# Reshaping a minibinder against a histidine phosphatase family protein

The starting design was a 66-residue helical minibinder that lay with its first and third helices against a histidine phosphatase family protein from Kordiimonadaceae.

Target sequence: MKTLYFLRHAKSDWSDFSAPDYQRPLNDRGRRACLKIGRAMSRLSIEPQMVLCSTAVRAEETLDRVMEAGGLDWQVTPENGLYGAGAGRILSLVRQQPDSLNSLMLVGHNPGFQDLVIGLSGGESDAGMLDRVMRKLPTGAFAEITFDVPTFREIGLGDGTLTRFIKPKDKTMV

Starting binder: MSAEIAYALFLIRALLYFGASPEEYERYRERLIEIARSGDEEEMERFAEELRREGRRYFEKFYERQ

A model of the two together, with the target as the first chain:
């Protein structure tokens, strides 16, 4: 069994029009959301064996704050290939991961994240959860997809089961 | 609603999301309604299989541009 986690970076600050997009930081709402996300990851016992994080400042800041808030000690590898990546590039990166790895978290951006989550989700997925992802994968959203395959290379479109989808604004805490 | 019906509806909406025409979407949606009303589970399975094949075709085109 292989598990993919997707974490879209938290809400970012648009107030500085002259700053490069790459360096755009989180805003106050985004930072508060990271507290909620990190506590949820701890409560749900989310334990990726590896985290690939976009090198954008907002993605790195999201991951750092989430890990701090949840007391999490995940293994993190910066991955520039996630910055602005489309679903095809993200899937290619996932398929290159070692066979010994069973769980992987990606921290990154839309539309690639939403597109790929939609594309990977198969018929065992909860219908309500699929509907919510189709409408929006917002900033700070977290998705968990499982695959009954022995390697990441075998992951294909429609092969996964969307098992979790949570957002900072969700009223229900697991 | 059965899990197969719910997933077929998701696939039809995903086709539109990835570039199918509104006319194509409506044709699939009408077929889903007919099959669901009939209660024919084997026809539903065949239809879902067709939708998965179409989904792969649209995703391949979409992903090749990524």
């Amino acid at each position: 069994m292989k598990t993919l986690y997707f974490l879209r970076h938290a809400k970012s600050d648009w107030s500085d029009f002259s700053a490069p997009d790459y360096q755009r930081p989180l805003n106050d709402r985004g930072r508060r959301a990271c507290l909620k996300i990190g506590r949820a990851m701890s409560r749900l016992s989310i334990e990726p064996q590896m985290v690939l994080c976009s090198t954008a400042v907002r993605a790195e800041e999201t991951l750092d704050r989430v890990m701090e808030a949840g007391g999490l000690d995940w293994q993190v590898t910066p991955e520039n290939g996630l910055y602005g990546a489309g679903a095809g590039r993200i899937l290619s990166l996932v398929r290159q991961q070692p066979d010994s790895l069973n769980s992987l978290m990606l921290v990154g951006h839309n539309p690639g994240f939403q597109d790929l989550v939609i594309g990977l989700s198969g018929g065992e997925s909860d219908a309500g959860m699929l509907d919510r992802v189709m409408r929006k994968l917002p900033t700070g959203a977290f998705a968990e997809i499982t695959f009954d395959v022995p390697t990441f290379r075998e992951i294909g479109l429609g092969d996964g089961t969307l098992t979790r989808f949570i957002k900072p604004k969700d009223k229900t805490m697991v | 609603m059965s899990a197969e019906i719910a997933y077929a509806l998701f696939l039809i909406r995903a086709l539109l999301y990835f570039g199918a025409s509104p006319e194509e979407y409506e044709r699939y949606r009408e077929r889903l309604i007919e099959i669901a009303r009939s209660g024919d589970e084997e026809e539903m399975e065949r239809f879902a299989e067709e939708l998965r094949r179409e989904g792969r075709r649209y995703f391949e085109k979409f992903y090749e541009r990524q």

From helix 1, the binder's Phe10, Tyr17 and Phe18 gathered around the target's Ile118, while Arg13 formed a salt bridge with the target's Asp131. From helix 3, Phe59, Phe62 and Tyr63 met the target's Leu157, Asp115 and Gly88, respectively.

None of these binders was made or assayed, so all structures and binding effects are predictions. Each variant was built on, and compared with, the best design so far, called the baseline. Substituted residues are always the binder's, and their contact partners the target's.

## 1. Tyr17 to Arg

Tyr17 hydrogen-bonded to Asp115 and lay against Ile118 and Met134. With Arg there, predicted affinity was higher, and the variant became the baseline. Arg17 gave up Met134 but kept Ile118, hydrogen-bonded to Gln114 and formed a salt bridge with Asp115. A positive charge probably suited that acidic neighbor better than a hydroxyl did.

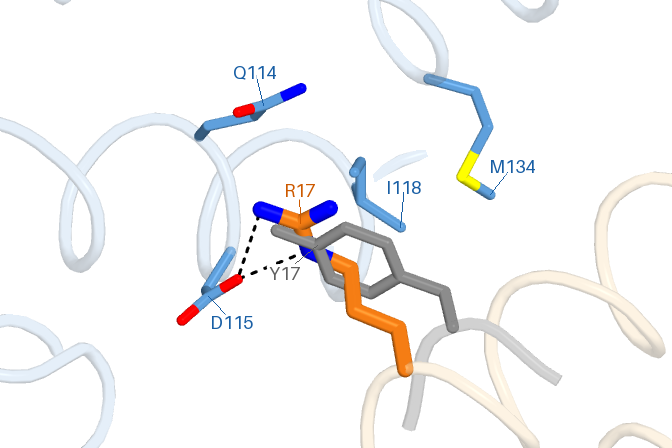
Tyr17 to Arg near Gln114, Asp115, Ile118 and Met134, with the old side chain gray, the new one orange and target residues blue. In every panel, a dashed line is a polar contact in that particular model; the discussion ignores those that don't recur across predictions.

## 2. Phe10 to Thr, Arg56 to Lys, Tyr63 to Leu

Phe10 touched Ile118, Ser121, Leu130 and Met134, Arg56 grazed Leu157, and Tyr63 met Gly88 and Leu91. The variant underperformed in silico and was dropped. Lys56 leaned on Leu157, but Thr10 reached only Leu130 and Leu63 only Ala87. Losing two rings may have left hydrophobic surface uncovered.

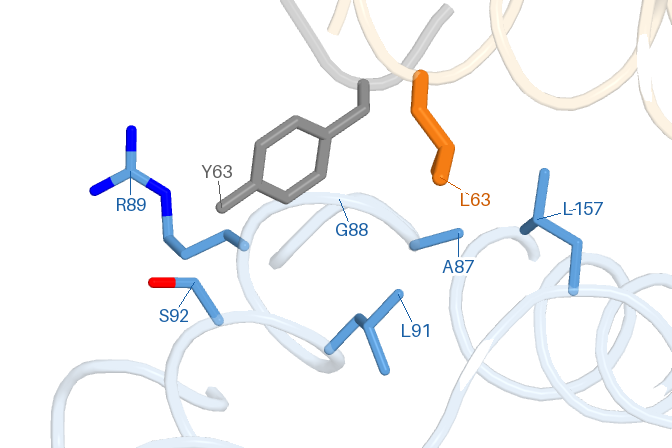
Tyr63 to Leu near Ala87, Gly88, Leu91 and Leu157.

## 3. Tyr63 to Phe

Tyr63 rested against Gly88 and Leu91. Removing its hydroxyl was predicted to improve binding greatly, and Phe63 joined the baseline. The ring kept both contacts and added Ala87, Leu116 and Leu157. Without a polar tip to bury, it could probably settle further into this nonpolar patch.

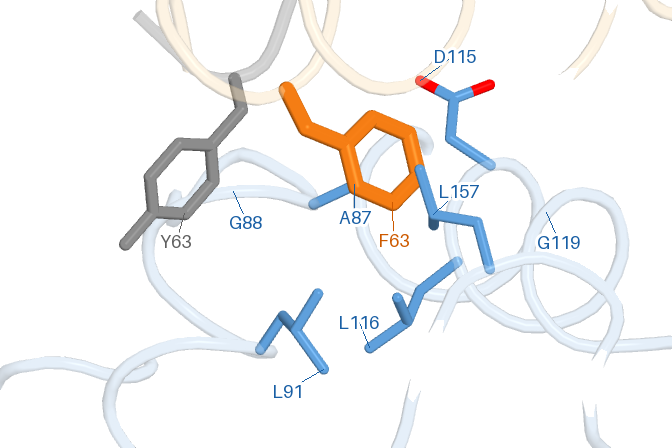
Tyr63 to Phe near Ala87, Gly88, Leu91, Leu116 and Leu157.

## 4. Ser21 to Pro

Ser21 sat in a loop with no lasting target contact. Predicted affinity was about the same, so the baseline stood. Pro21 likewise stayed clear of the target.

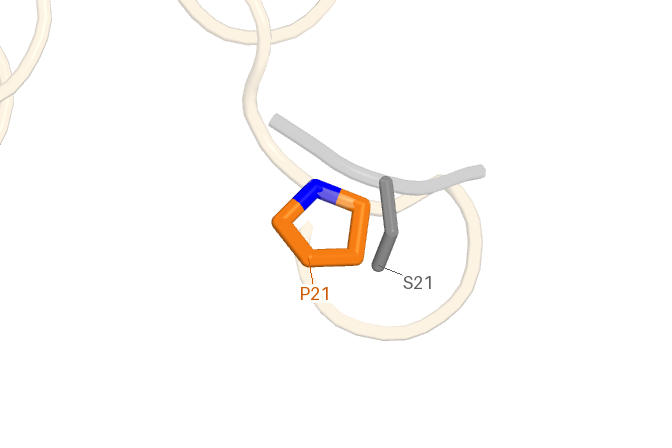
Ser21 to Pro, with no target residue close enough to show.

## 5. Arg13 to Tyr, Ala14 to Val, Phe59 to Pro

Arg13 paired with Asp131 and touched Met134, Ala14 brushed Ile118 and Met134, and Phe59 covered Gly119 and Leu157. The variant underperformed badly in silico, gave no reliable binding pose and was discarded. The lost charge, crowding by valine or a helix-breaking proline could each have contributed.

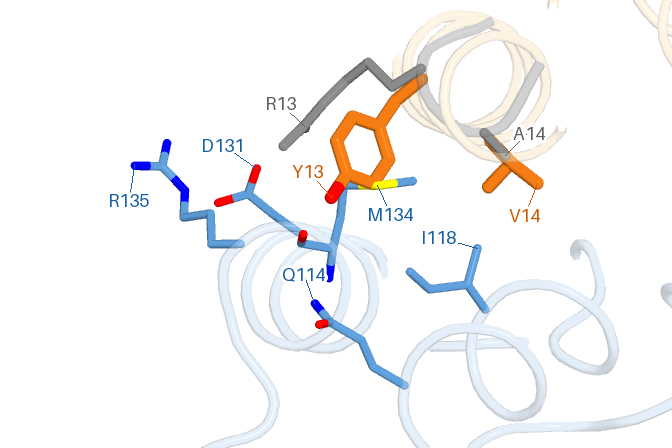
Arg13 to Tyr and Ala14 to Val, overlaid on the baseline's pose near Ile118, Asp131 and Met134.

## 6. Arg17 to Thr

Arg17 engaged Gln114, Asp115 and Ile118. Threonine was predicted to impair binding severely and was not kept. It only skimmed Asp115, apparently too short to bridge a gap that both tyrosine and arginine had spanned.

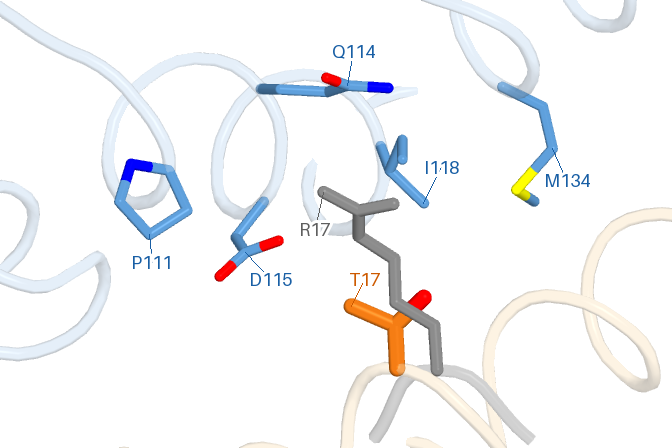
Arg17 to Thr near Gln114, Asp115 and Ile118.

## 7. Gln66 to His

Gln66, the binder's C-terminal residue, lay against Gly86 and Ala87. The variant performed on a par with the baseline in silico and was not adopted. His66 made a backbone-to-backbone hydrogen bond with Gly86, which requires no particular side chain.

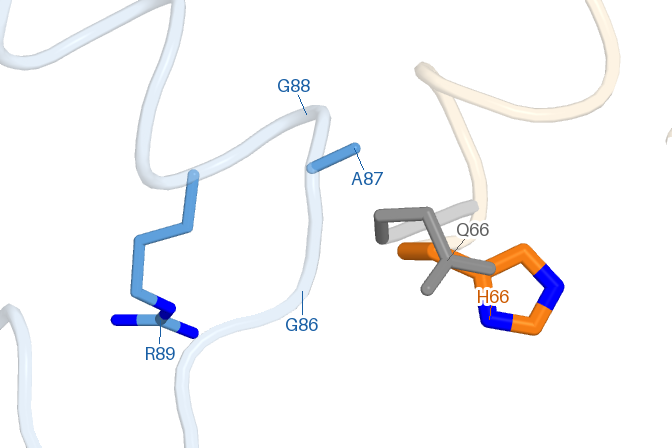
Gln66 to His near Gly86 and Ala87.

## 8. Tyr7 to Phe, Phe47 to Leu, Gly55 to Arg

Tyr7 hydrogen-bonded to the Ser121 backbone and touched Gly122, Gly123 and Leu130, while Phe47 and Gly55 had no stable target contacts. The variant outperformed the baseline in silico and replaced it. Phe7 lost the hydrogen bond but kept the packing, Leu47 stayed off the interface, and Arg55 just reached Ser121 and Gly158. Replacing glycine may have steadied helix 3, though no single substitution could be credited.

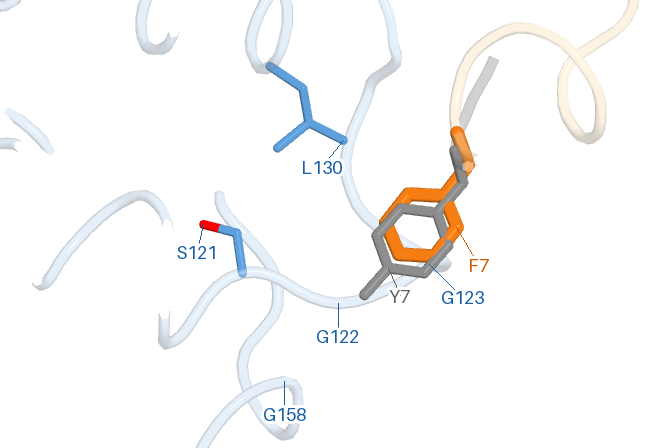
Tyr7 to Phe near Ser121, Gly122, Gly123 and Leu130.

## 9. Ile33 to Ala

Ile33, on helix 2, lay away from the target. Predicted affinity was essentially unchanged, and isoleucine was retained. Ala33 made no persistent contact either.

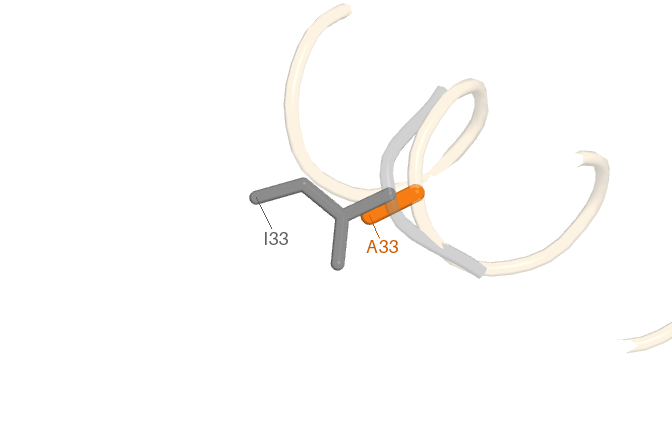
Ile33 to Ala, with no target residue in range.

## 10. Ala6 to Ile, Phe10 to Met, Gln66 to Ile

Ala6 grazed Ala127, Phe10 nestled among Ile118, Leu130 and Met134, and Gln66 met Gly86 and Ala87. Predicted affinity was far lower, with no dependable pose, and the variant was rejected. Extra bulk at position 6 or loss of the ring at position 10 might have disturbed how helix 1 sat.

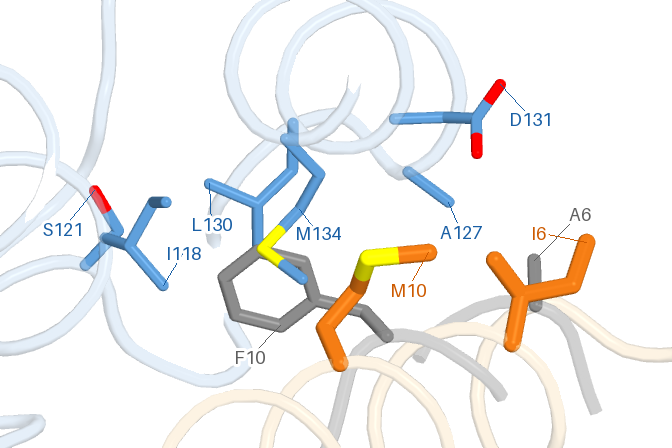
Phe10 to Met and Ala6 to Ile near Ile118, Ala127, Leu130 and Met134.

## 11. Phe7 to Leu, Ala14 to Ile, Phe63 to Ala

Phe7 covered Gly122, Gly123 and Leu130, Ala14 brushed Ile118 and Met134, and Phe63 now touched Ala87, Gly88, Leu116, Gly119 and Leu157. Together, the substitutions were predicted to impair binding greatly, and none was kept. No trustworthy pose emerged. Alanine was unlikely to fill the space left by Phe63, and isoleucine may have crowded position 14.

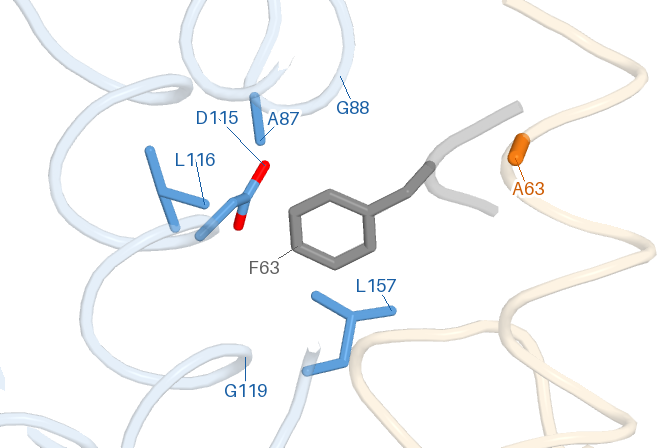
Phe63 to Ala, overlaid on the baseline's pose near Ala87, Gly88, Leu116 and Leu157.

## 12. Phe7 to Gln, Phe10 to Tyr, Glu60 to Ala

Phe7 and Phe10 shared Leu130, with Phe10 also touching Ile118 and Met134, while Glu60 skimmed Leu157. The variant underperformed by a wide margin in silico and was set aside. Gln7 and Tyr10 hydrogen-bonded to the backbones of Ser125 and Ile118, respectively, and Ala60 still skimmed Leu157. The new bonds probably did not repay the lost nonpolar packing.

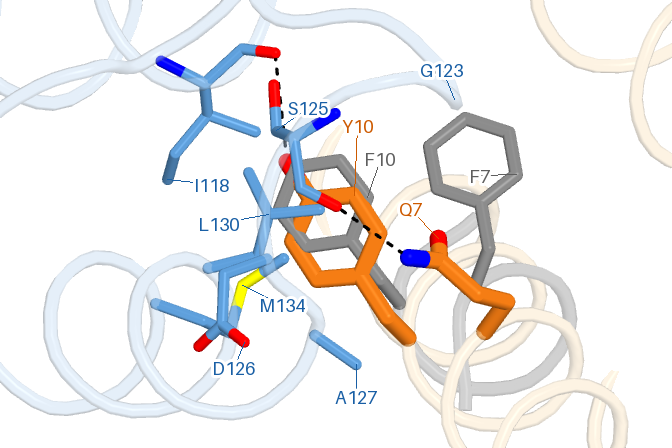
Phe10 to Tyr and Phe7 to Gln near Ile118, Ser125, Leu130 and Met134.

## 13. Arg17 to Glu

Arg17 held its salt bridge with Asp115, alongside Gln114 and Ile118. Reversing the charge gave much lower predicted affinity and no reliable pose, so arginine stayed. Glutamate would likely have repelled Asp115.

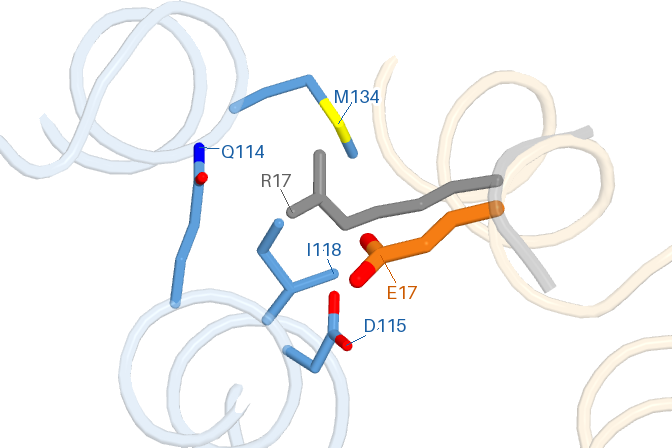
Arg17 to Glu, overlaid on the baseline's pose near Gln114, Asp115 and Ile118.

## 14. Arg55 to Met

Arg55 made only glancing contact with Ser121 and Gly158. Methionine was predicted to impair binding sharply and was not carried forward. Met55 grazed Gly119, while Phe63 lost Leu157 and Arg56 gained it. Helix 3 may have shifted, but these small changes did not explain so large an effect.

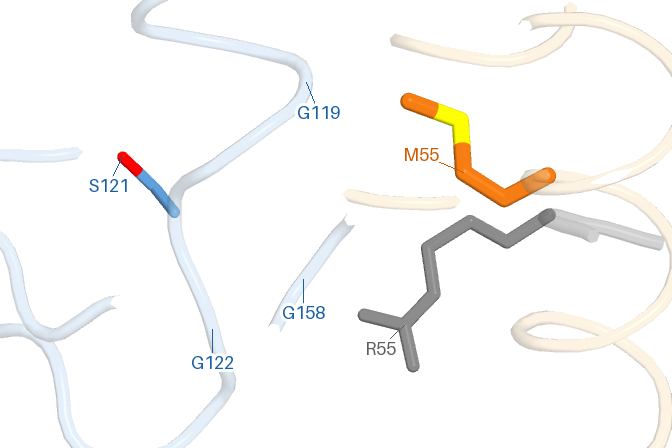
Arg55 to Met near Gly119, Ser121 and Gly158.

## 15. Phe10 to His, Phe18 to Tyr, Gln66 to Phe

Phe10 contacted Ile118, Leu130 and Met134, Phe18 lay against Asp115 and Ile118, and Gln66 met Gly86 and Ala87. Predicted affinity fell far below that of the baseline, which was retained. His10 hydrogen-bonded to the Ile118 backbone but lost Met134, and Tyr18 bonded to the backbones of Asp115 and Gly119. Phe66 left the target, and Phe63 lost Gly88 and Leu116. Polar groups again seemed a poor trade for close packing.

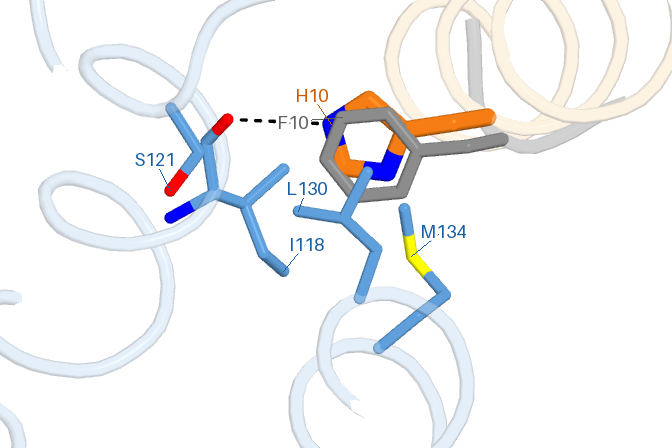
Phe10 to His near Ile118, Leu130 and Met134.

## 16. Ser21 to Pro, Glu24 to Leu, Glu45 to Arg

None of these residues, in the loop, helix 2 and helix 3 respectively, was in steady contact with the target. The variant outperformed the baseline in silico and took its place. The new side chains also stayed off the interface, although Phe18 gained Gly119. Since Pro21 alone had been neutral earlier, an indirect effect involving the other two was plausible, but the contacts did not establish a cause.

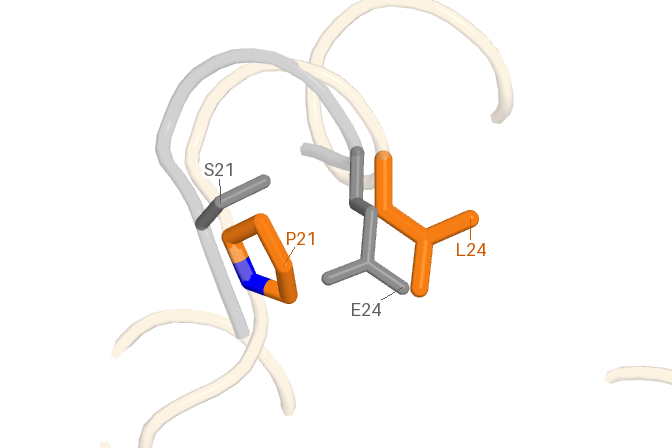
Ser21 to Pro and Glu24 to Leu, with no target residue nearby.

## What the predictions favored

Variant 16 was the best design overall, with a confidently modelled interface and far higher predicted affinity than the start. It carried Phe7, Arg17, Pro21, Leu24, Arg45, Leu47, Arg55 and Phe63.

Final binder: MSAEIAFALFLIRALLRFGAPPELYERYRERLIEIARSGDEEEMRRLAEELRRERRRYFEKFFERQ

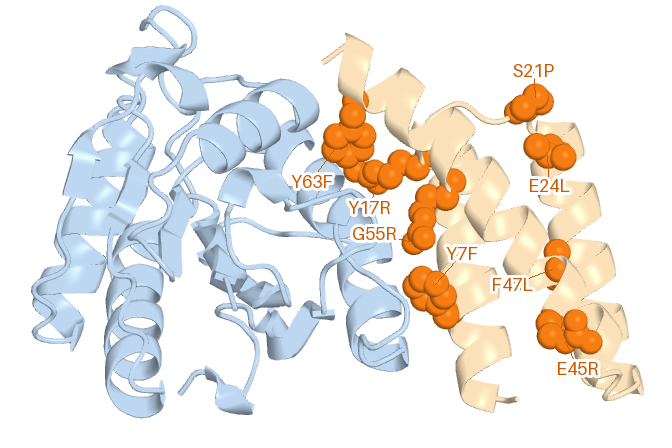
The final complex, with the target pale blue, the binder pale orange and side chains that differ from the start as orange spheres.

The predictions favored nonpolar rings over the target's hydrophobic and glycine-rich surface. The clearest case was the binder's Phe63, against the target's Ala87, Gly88, Leu116 and Leu157. Binder phenylalanines 7, 10 and 18 covered the area around the target's Ile118, Leu130 and Met134, with Phe59 and Phe62 completing the interface, though none of these was varied alone.

Facing the target's Asp115, binder position 17 did best with a long, positive side chain, and Arg13 made a similar pairing with the target's Asp131. At binder position 55, arginine was strongly favored over methionine.

The predictions argued against a short or acidic residue at position 17 and a hydroxyl at 63. More tentatively, because the substitutions came in groups, they also argued against smaller or more polar replacements for the interface rings, added bulk at alanines 6 and 14, and proline within helix 3.